Researcher: The target is a DUF2190 family protein from Bacteria, possibly just one domain of it. Here are the two starting sequences.

Target: MAYEYDGDVIQYTPATGVAAGEAVVVGSIVGVASRPIAANELGNLNVEGIFSITAPAGVIAQGSKVYLYQGQAVTGSTGTAMGFAAKAKASGDATVSVLLVPGA
Starting minibinder: SSESLKMLEGIKDELRENLKAFFKFVLKMMGLGELLGEIDFDELFEDAVEEAEEIIESEDDFEDDEEIEDLIFQLFSKKFFKKVKKAKKKKQ

Backbone model:
């Protein structure tokens, strides 16, 4: 039996705790925890869908490719590709809506 | 609620075109532009709206257009990825 689940979520056992809403790098993809995952416990990361991710000051146009770098969604290809800005982000916004695309 | 359903009807046409444009762009950026003809984006929108209407009818907490747009955006996204996976299997 090879079926496990629909593939919009992966299982993940972190070495340190993961907060709810935190984006985490797993290999070449980025996942977002819907709820806290304790250190060394098996949890779930969403790898598809739209999530509000902390971002530094600055404008991000809708559709910009974004990367997770040091816990923040950034442009400019530094970090791990996570997906695309689902909405435009104004310079003063603390977060950006990101459509997670696995293998972006 | 009937007020929330009225809000949906007021934003529906513009939202359809915005979601289709964005997800067609995403499909191309995934390197899957050949699947543009395999995915009926109007059908995705209609299915997302239908599910959103069911949720809106059963819940009272929609305060403005943005909340309804976000709901439909999320539902459309889920259905989009399902269609992409199905279309990729068909091409193999």
């Amino acid at each position: 039996m090879a079926y496990e689940y629909d593939g919009d979520v992966i299982q993940y056992t972190p070495a340190t705790g993961v907060a709810a809403g935190e984006a985490v790098v797993v290999g070449s993809i980025v996942g977002v925890a819907s709820r806290p995952i304790a250190a060394n416990e098996l949890g779930n990361l969403n790898v598809e869908g739209i999530f509000s991710i902390t971002a530094p000051a600055g404008v991000i146009a809708q559709g910009s490719k974004v990367y997770l770098y040091q816990g923040q969604a950034v442009t400019g290809s530094t970090g791990t590709a996570m997906g695309f800005a689902a909405k435009a982000k104004a310079s003063g916004d603390a977060t950006v809506s990101v459509l997670l695309v696995p293998g972006a | 609620s009937s007020e929330s359903l009225k809000m949906l009807e007021g934003i529906k046409d513009e939202l359809r075109e915005n979601l289709k444009a964005f997800f067609k762009f995403v499909l191309k950026m995934m390197g899957l532009g050949e699947l543009l003809g395999e995915i009926d984006f109007d059908e995705l929108f209609e299915d997302a709206v239908e599910e959103a209407e069911e949720i809106i009818e059963s819940e009272d907490d929609f305060e403005d257009d943005e909340e309804i747009e976000d709901l439909i955006f999320q539902l459309f996204s889920k259905k989009f990825f399902k269609k992409v996976k199905k279309a990729k299997k068909k091409k193999q």

Which surfaces meet?

Modeller: Two binder helices, the first and the fourth, cover a largely apolar patch on the target. From helix 1, Phe22, Phe23, Phe25, Val26, Met29 and Met30 reach the target's Gln62, Gly63, Phe84, Ala86, Leu99 and Val101. From helix 4, Phe73, Ser77 and Phe81 cover Ile50, Glu48, Ala86, Leu99 and Val101. Charges frame the patch: binder Glu66 and Asp70 pair with target Lys87, and binder Lys85 with target Glu48. The structures and the rankings are all computed; plausible as they look, nobody has measured this binding.

Researcher: The first mutant carries two swaps, Phe22Ile on helix 1 and Ser77Leu on helix 4. Phe22 packs against the target's Gln62, Ala86 and Leu99, while Ser77 sits on Ile50. How does it fare?

Modeller: It ranks far worse than the starting design, which remains the template. The model no longer settles on a docked arrangement, so there are no new contacts to read. Isoleucine lacks the flat ring of phenylalanine, and leucine is much bulkier than serine; either change may be to blame.

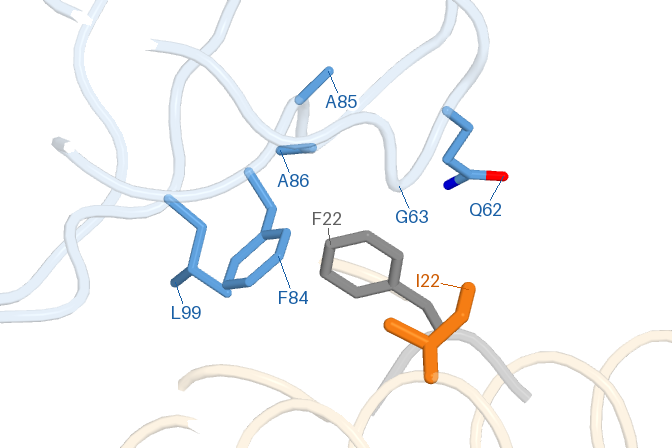
Phe22Ile near target residues Gln62, Phe84, Ala86 and Leu99, with the old side chain in gray, the new one in orange and the target in blue. The close-ups each come from a single predicted structure, whose polar contacts are dashed; only those that persist from model to model count as bonds in the text.

Researcher: Next, Val26Asn and Phe73Met, again on the starting design. Val26 lies against Leu99 from helix 1; Phe73 covers Ile50 and Ala86 from helix 4.

Modeller: This mutant underperforms badly in silico, and the template stands. Again the predicted complex loses its definition. Asparagine puts a polar group against apolar Leu99, a likely cost, but the pair can't tell us how much Phe73Met contributes.

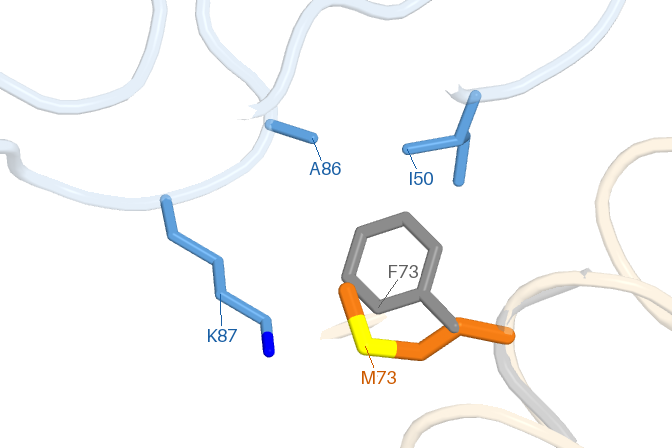
Phe73Met, laid onto the earlier design's pose, near target residues Ile50, Ala86 and Lys87.

Researcher: What about Phe23Val with Asp70Phe? Phe23 packs on Leu99, and Asp70 forms a salt bridge with the target's Lys87.

Modeller: By the score it is far inferior to the template, which we keep. No reliable placement emerges. One swap trims an apolar contact and the other removes a negative charge facing a lysine, so both are suspects.

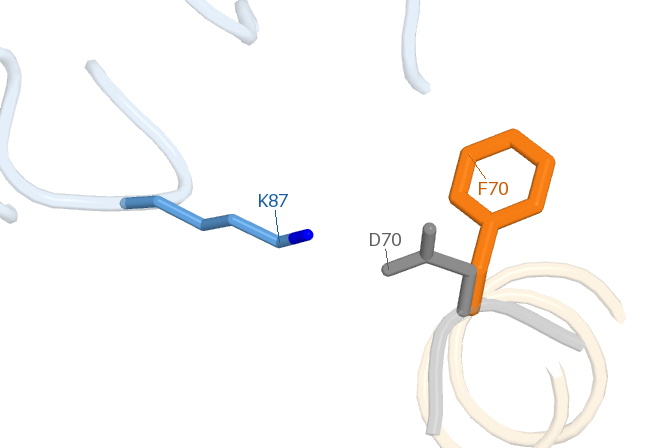
Asp70Phe, laid onto the earlier design's pose, near target residue Lys87.

Researcher: Phe23 changes again, this time to glutamine, alongside Met29Leu. Met29 rests on the target's Phe84, and Phe23 still meets Leu99.

Modeller: The mutant is predicted to bind much more weakly, so the template is unchanged. The docked pose is lost once more. Polar glutamine is a poor match for Leu99, which makes Phe23Gln the likelier culprit, though the pairing leaves that unproven.

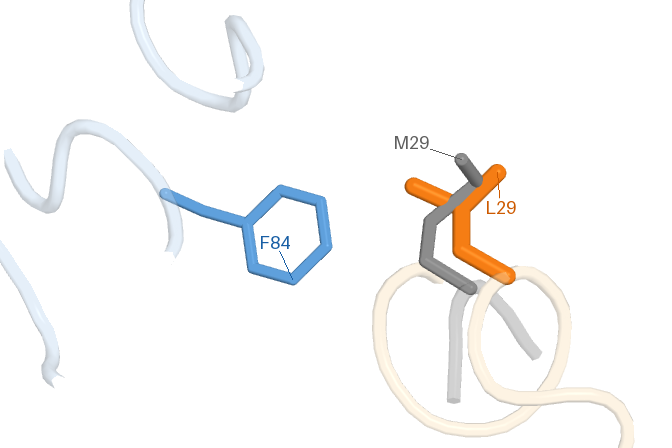
Met29Leu, laid onto the earlier design's pose, near target residue Phe84.

Researcher: Now a single swap, Phe81Asp, on helix 4. Phe81 packs on Glu48, Leu99 and Val101.

Modeller: That alone ranks far worse, and the template holds. The model finds no dependable pose. Aspartate probably fails here on two counts: its charge is unwelcome beside Leu99 and Val101, and it is the same charge as Glu48's.

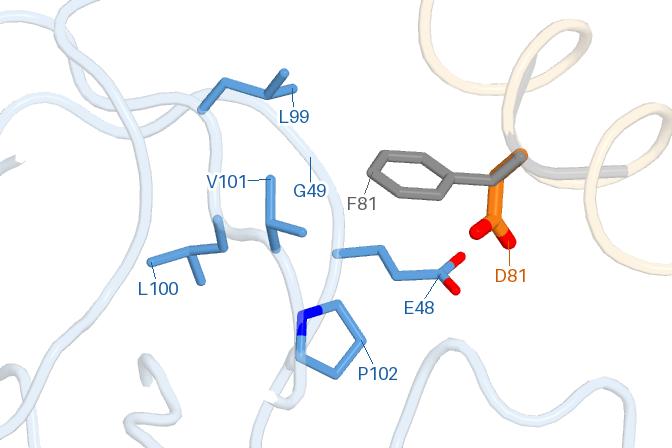
Phe81Asp, laid onto the earlier design's pose, near target residues Glu48, Leu99 and Val101.

Researcher: Position 77 returns by itself as Ser77Ala. The serine touches Ile50.

Modeller: This one outperforms the template in silico and becomes the new template. Ala77 keeps the contact with Ile50. Losing a hydroxyl that had no recorded hydrogen bond to the target, next to an apolar side chain, plausibly explains the gain.

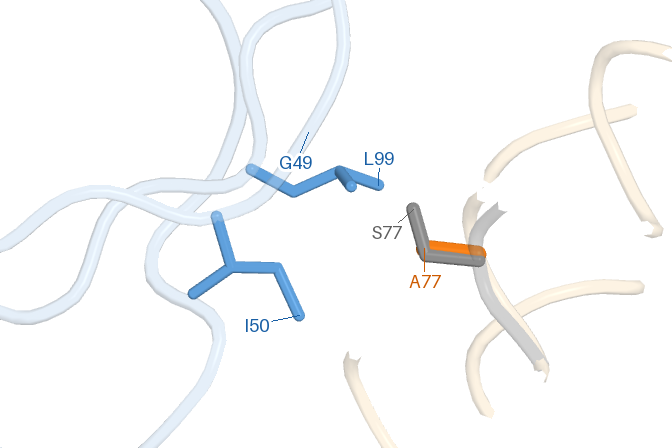
Ser77Ala near target residues Gly49, Ile50 and Leu99.

Researcher: With Ala77 in place, the next mutant combines Phe22Leu and Phe73Val. Phe22 now packs on Gln62, Ala85, Ala86 and Leu99; Phe73 covers Ile50 and Ala86.

Modeller: It falls far below the template, which stays. The interface can't be placed with confidence. Both swaps replace an aromatic ring with a smaller aliphatic side chain, so lost contact area is a reasonable guess, but the blame can't be divided.

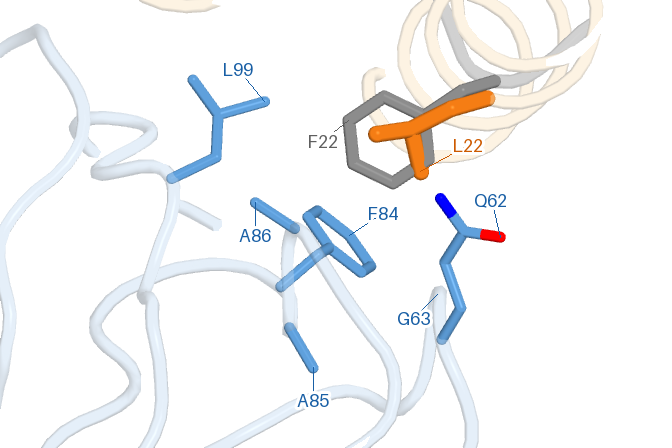
Phe22Leu near target residues Gln62, Phe84, Ala86 and Leu99.

Researcher: Then Phe25His and Phe80Trp. Phe25 packs on Gly63 and Phe84 from helix 1, whereas Phe80, on helix 4, has no steady contact with the target.

Modeller: The mutant is far superior by the score and takes over as the template. His25 still packs on Gly63 and now hydrogen-bonds to its backbone, though it gives up Phe84. Trp80 only grazes Leu99. Elsewhere, the binder's Asn18 gains a hydrogen bond to Gln62, and Phe22 spreads onto Gly63 and Phe84. Histidine's ability to hydrogen-bond where phenylalanine can't may help, but the two swaps share the credit.

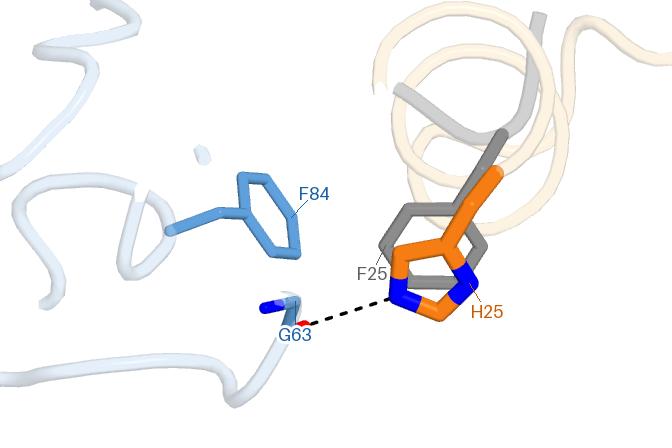
Phe25His near target residues Gly63 and Phe84.

Researcher: On that template, Phe73Lys and Gln74Leu come together. Phe73 packs on Ile50 and Ala86; its neighbour Gln74 touches Tyr3 and Ile50.

Modeller: The pair ranks worse, though it isn't a collapse, and the template remains. Lys73 keeps Ile50 but drops Ala86, Leu74 keeps only Tyr3, and the hydrogen bond from Asn18 to Gln62 disappears. A charged side chain is probably a weaker partner for this apolar spot, but Gln74Leu may matter too.

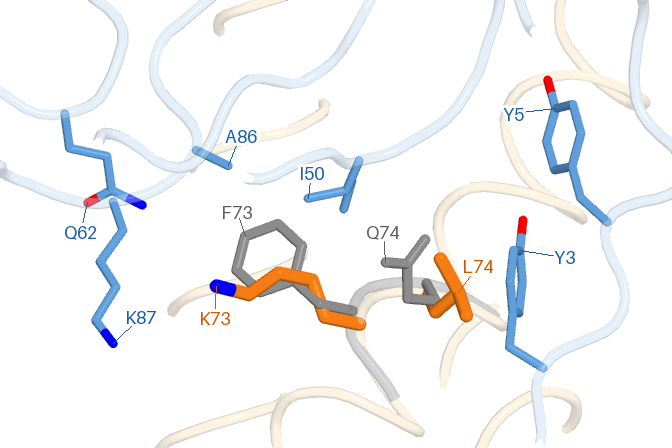
Phe73Lys and Gln74Leu near target residues Tyr3, Ile50, Ala86 and Lys87.

Researcher: Phe22Ile comes back, now with Asp70Glu. Phe22 spans Gln62, Gly63, Phe84, Ala85, Ala86 and Leu99, and Asp70 pairs with Lys87.

Modeller: It is predicted to bind far more weakly, so the template is kept. This time the contacts are readable: Ile22 holds only Gln62, and Glu70 hardly meets Lys87. Glu66 loses its salt bridge with that lysine, Asn18 loses Gln62, and Phe73 shifts onto Lys87. The smaller, non-aromatic side chain at 22 looks costly, but Asp70Glu is not yet cleared.

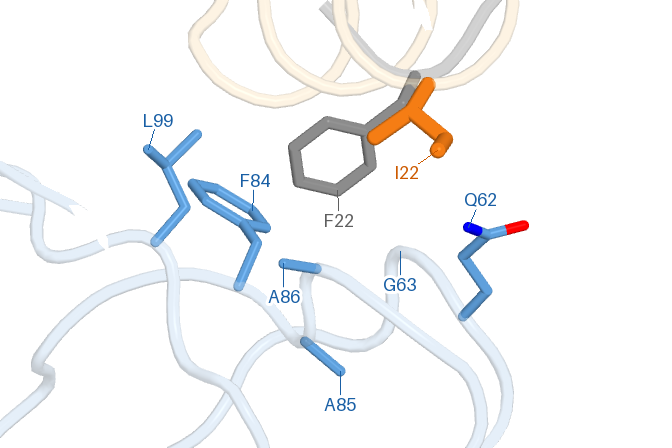
Phe22Ile in its second pairing, near target residues Gln62, Gly63, Phe84 and Leu99.

Researcher: Glu14Pro and Leu19Ile are both on helix 1, and neither original residue steadily touches the target. Does the pair matter?

Modeller: It ranks better, and both swaps enter the template. Neither new residue reaches the target, and Phe73 even loses its contact with Ala86. The contacts don't explain the gain, and it can't be assigned to either swap.

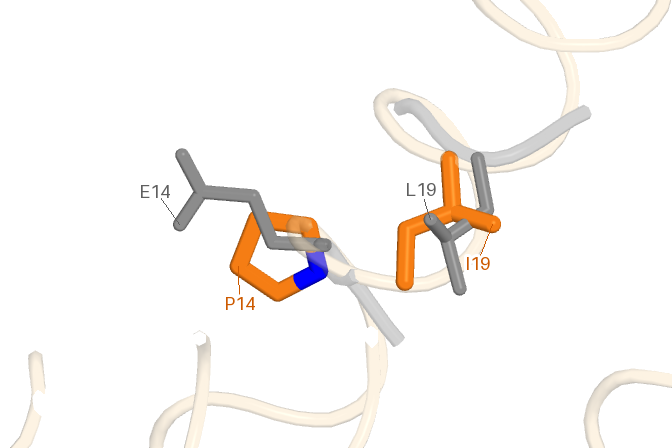
Glu14Pro and Leu19Ile, with no target residue close enough to be drawn.

Researcher: Asp70Glu alone, then. Asp70 has its salt bridge with Lys87.

Modeller: It scores level with the template, which we leave as it is. Glu70 keeps the salt bridge, as expected when the negative charge is preserved. That shifts suspicion for the earlier paired failure towards Phe22Ile.

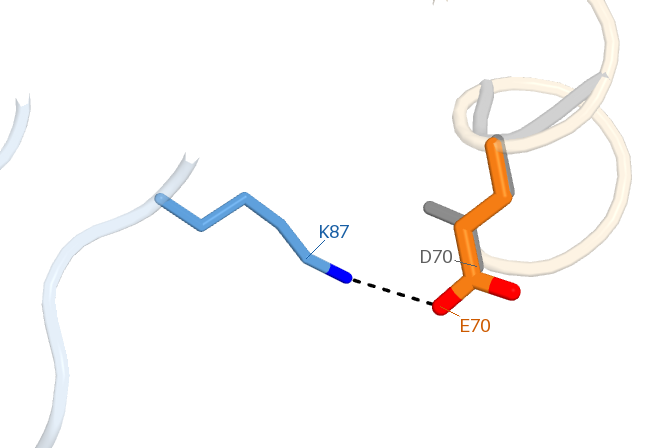
Asp70Glu near target residue Lys87.

Researcher: Phe73Met also gets a solo test. Phe73 now packs on Ile50.

Modeller: There is no real change in rank, and the template stays. Met73 touches both Ile50 and Ala86. Another sizeable apolar side chain seems to serve here, which makes Val26Asn the stronger suspect in their earlier pairing, although the template was different then.

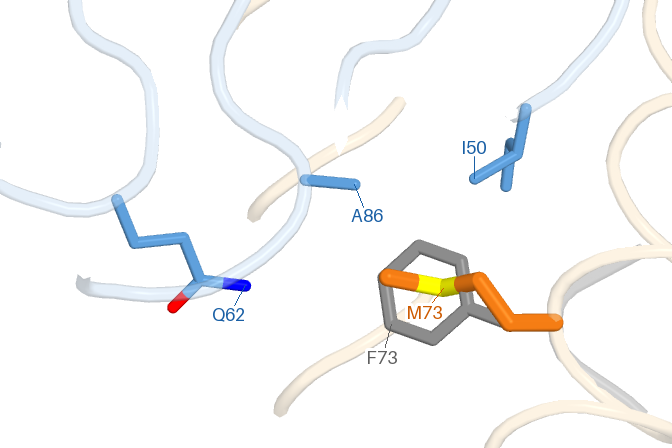
Phe73Met near target residues Ile50, Gln62 and Ala86.

Researcher: Can position 77 go smaller still, with Ala77Gly? Ala77 packs on Ile50.

Modeller: That mutant ranks far worse, leaving the template alone. Gly77 has no steady contact with the target. Glycine has no side chain to offer Ile50 and also tends to loosen a helix; either could contribute.

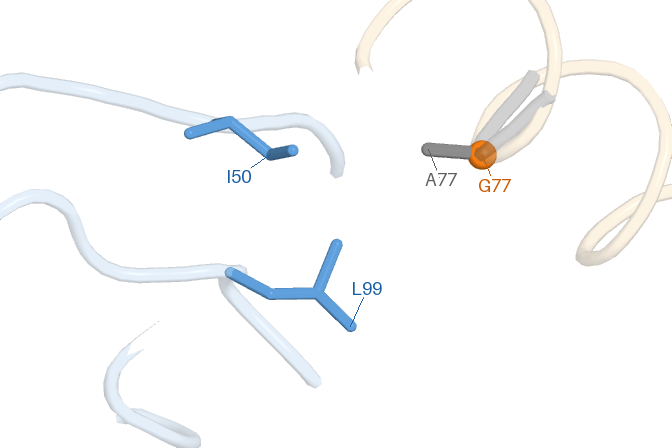
Ala77Gly near target residues Ile50 and Leu99.

Researcher: And larger, as Ala77Met, together with His25Thr? His25 packs on Gly63 and hydrogen-bonds to its backbone.

Modeller: The double mutant is far inferior by the score, and the template survives. Thr25 loses its hold on the target, while Met77 leaves Ile50 for Gly49 and Leu99. Methionine may be too bulky for the space alanine fills, but the lost histidine contacts could weigh as much.

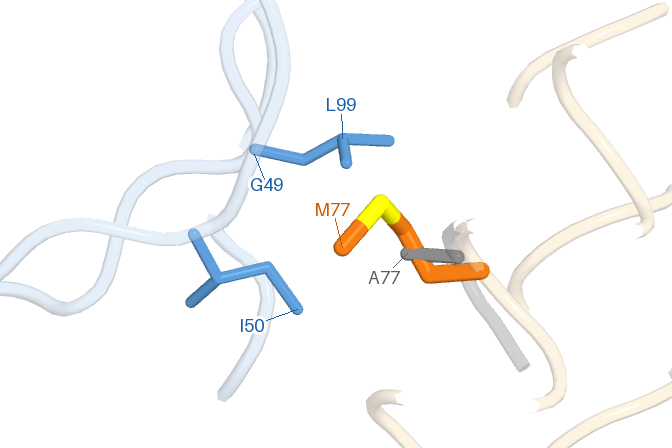
Ala77Met near target residues Gly49, Ile50 and Leu99.

Researcher: Asp70Glu appears again, beside Gln74Lys. Asp70 pairs with Lys87, and Gln74 now only brushes Ile50.

Modeller: The result is a tie, so the template is retained. Glu70 makes only slight contact with Lys87, and Lys74 brushes Ile50 much as glutamine does. Position 74 contributes little in this pose, which may be why the change goes unnoticed.

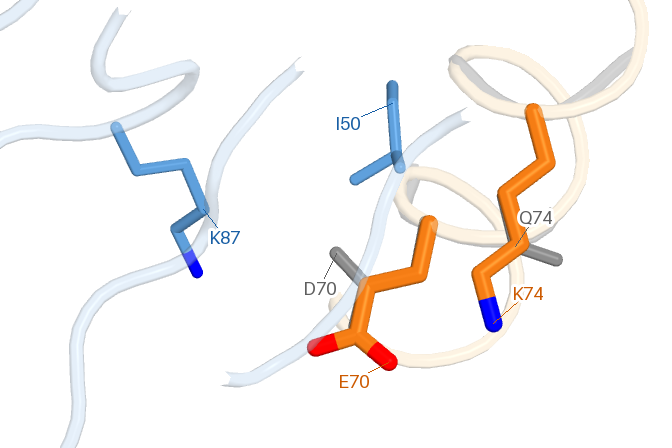
Asp70Glu and Gln74Lys near target residues Ile50 and Lys87.

Researcher: Which design comes out best overall?

Modeller: The template as it now stands, with Ser77Ala, Phe25His, Phe80Trp, Glu14Pro and Leu19Ile. It ranks far better than the starting design, with a confidently predicted interface.

Final minibinder: SSESLKMLEGIKDPLRENIKAFFKHVLKMMGLGELLGEIDFDELFEDAVEEAEEIIESEDDFEDDEEIEDLIFQLFAKKWFKKVKKAKKKKQ

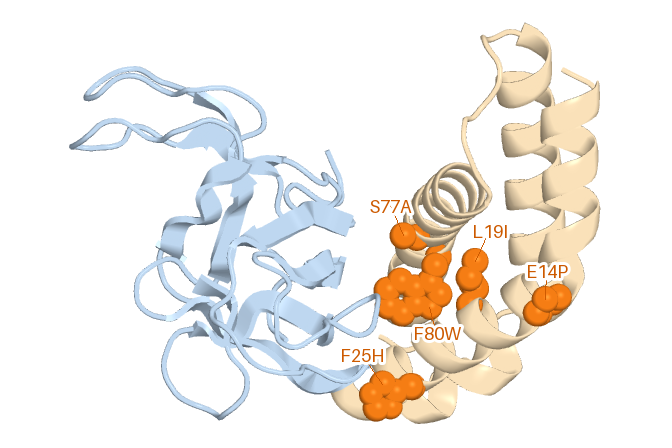
The whole final complex, with the target in pale blue, the binder in pale orange and the side chains that differ from the start as orange spheres.

Researcher: So what does this target want from a binder?

Modeller: The predictions favor an apolar core with charges at its edge. At 22, keep phenylalanine against Gln62, Phe84 and Leu99: isoleucine and leucine appear only in mutants that fall far behind, though always with a partner swap. At 81, avoid aspartate, which fails alone beside Glu48, Leu99 and Val101. Position 77 wants a small side chain on Ile50: alanine beats serine, glycine fails alone, and leucine and methionine fail in pairs. At 73, phenylalanine or methionine suits Ile50, while valine and lysine occur only in losing pairs.

Along helix 1, apolar residues at 23 and 26 look sensible against Leu99, but their swaps were never isolated. Histidine at 25 is favored for its contacts with Gly63, with credit shared with Trp80. At 70, keep an acid facing Lys87; aspartate and glutamate rank alike. Glu66 and Lys85 also make salt bridges, but neither was varied, so their importance remains an inference.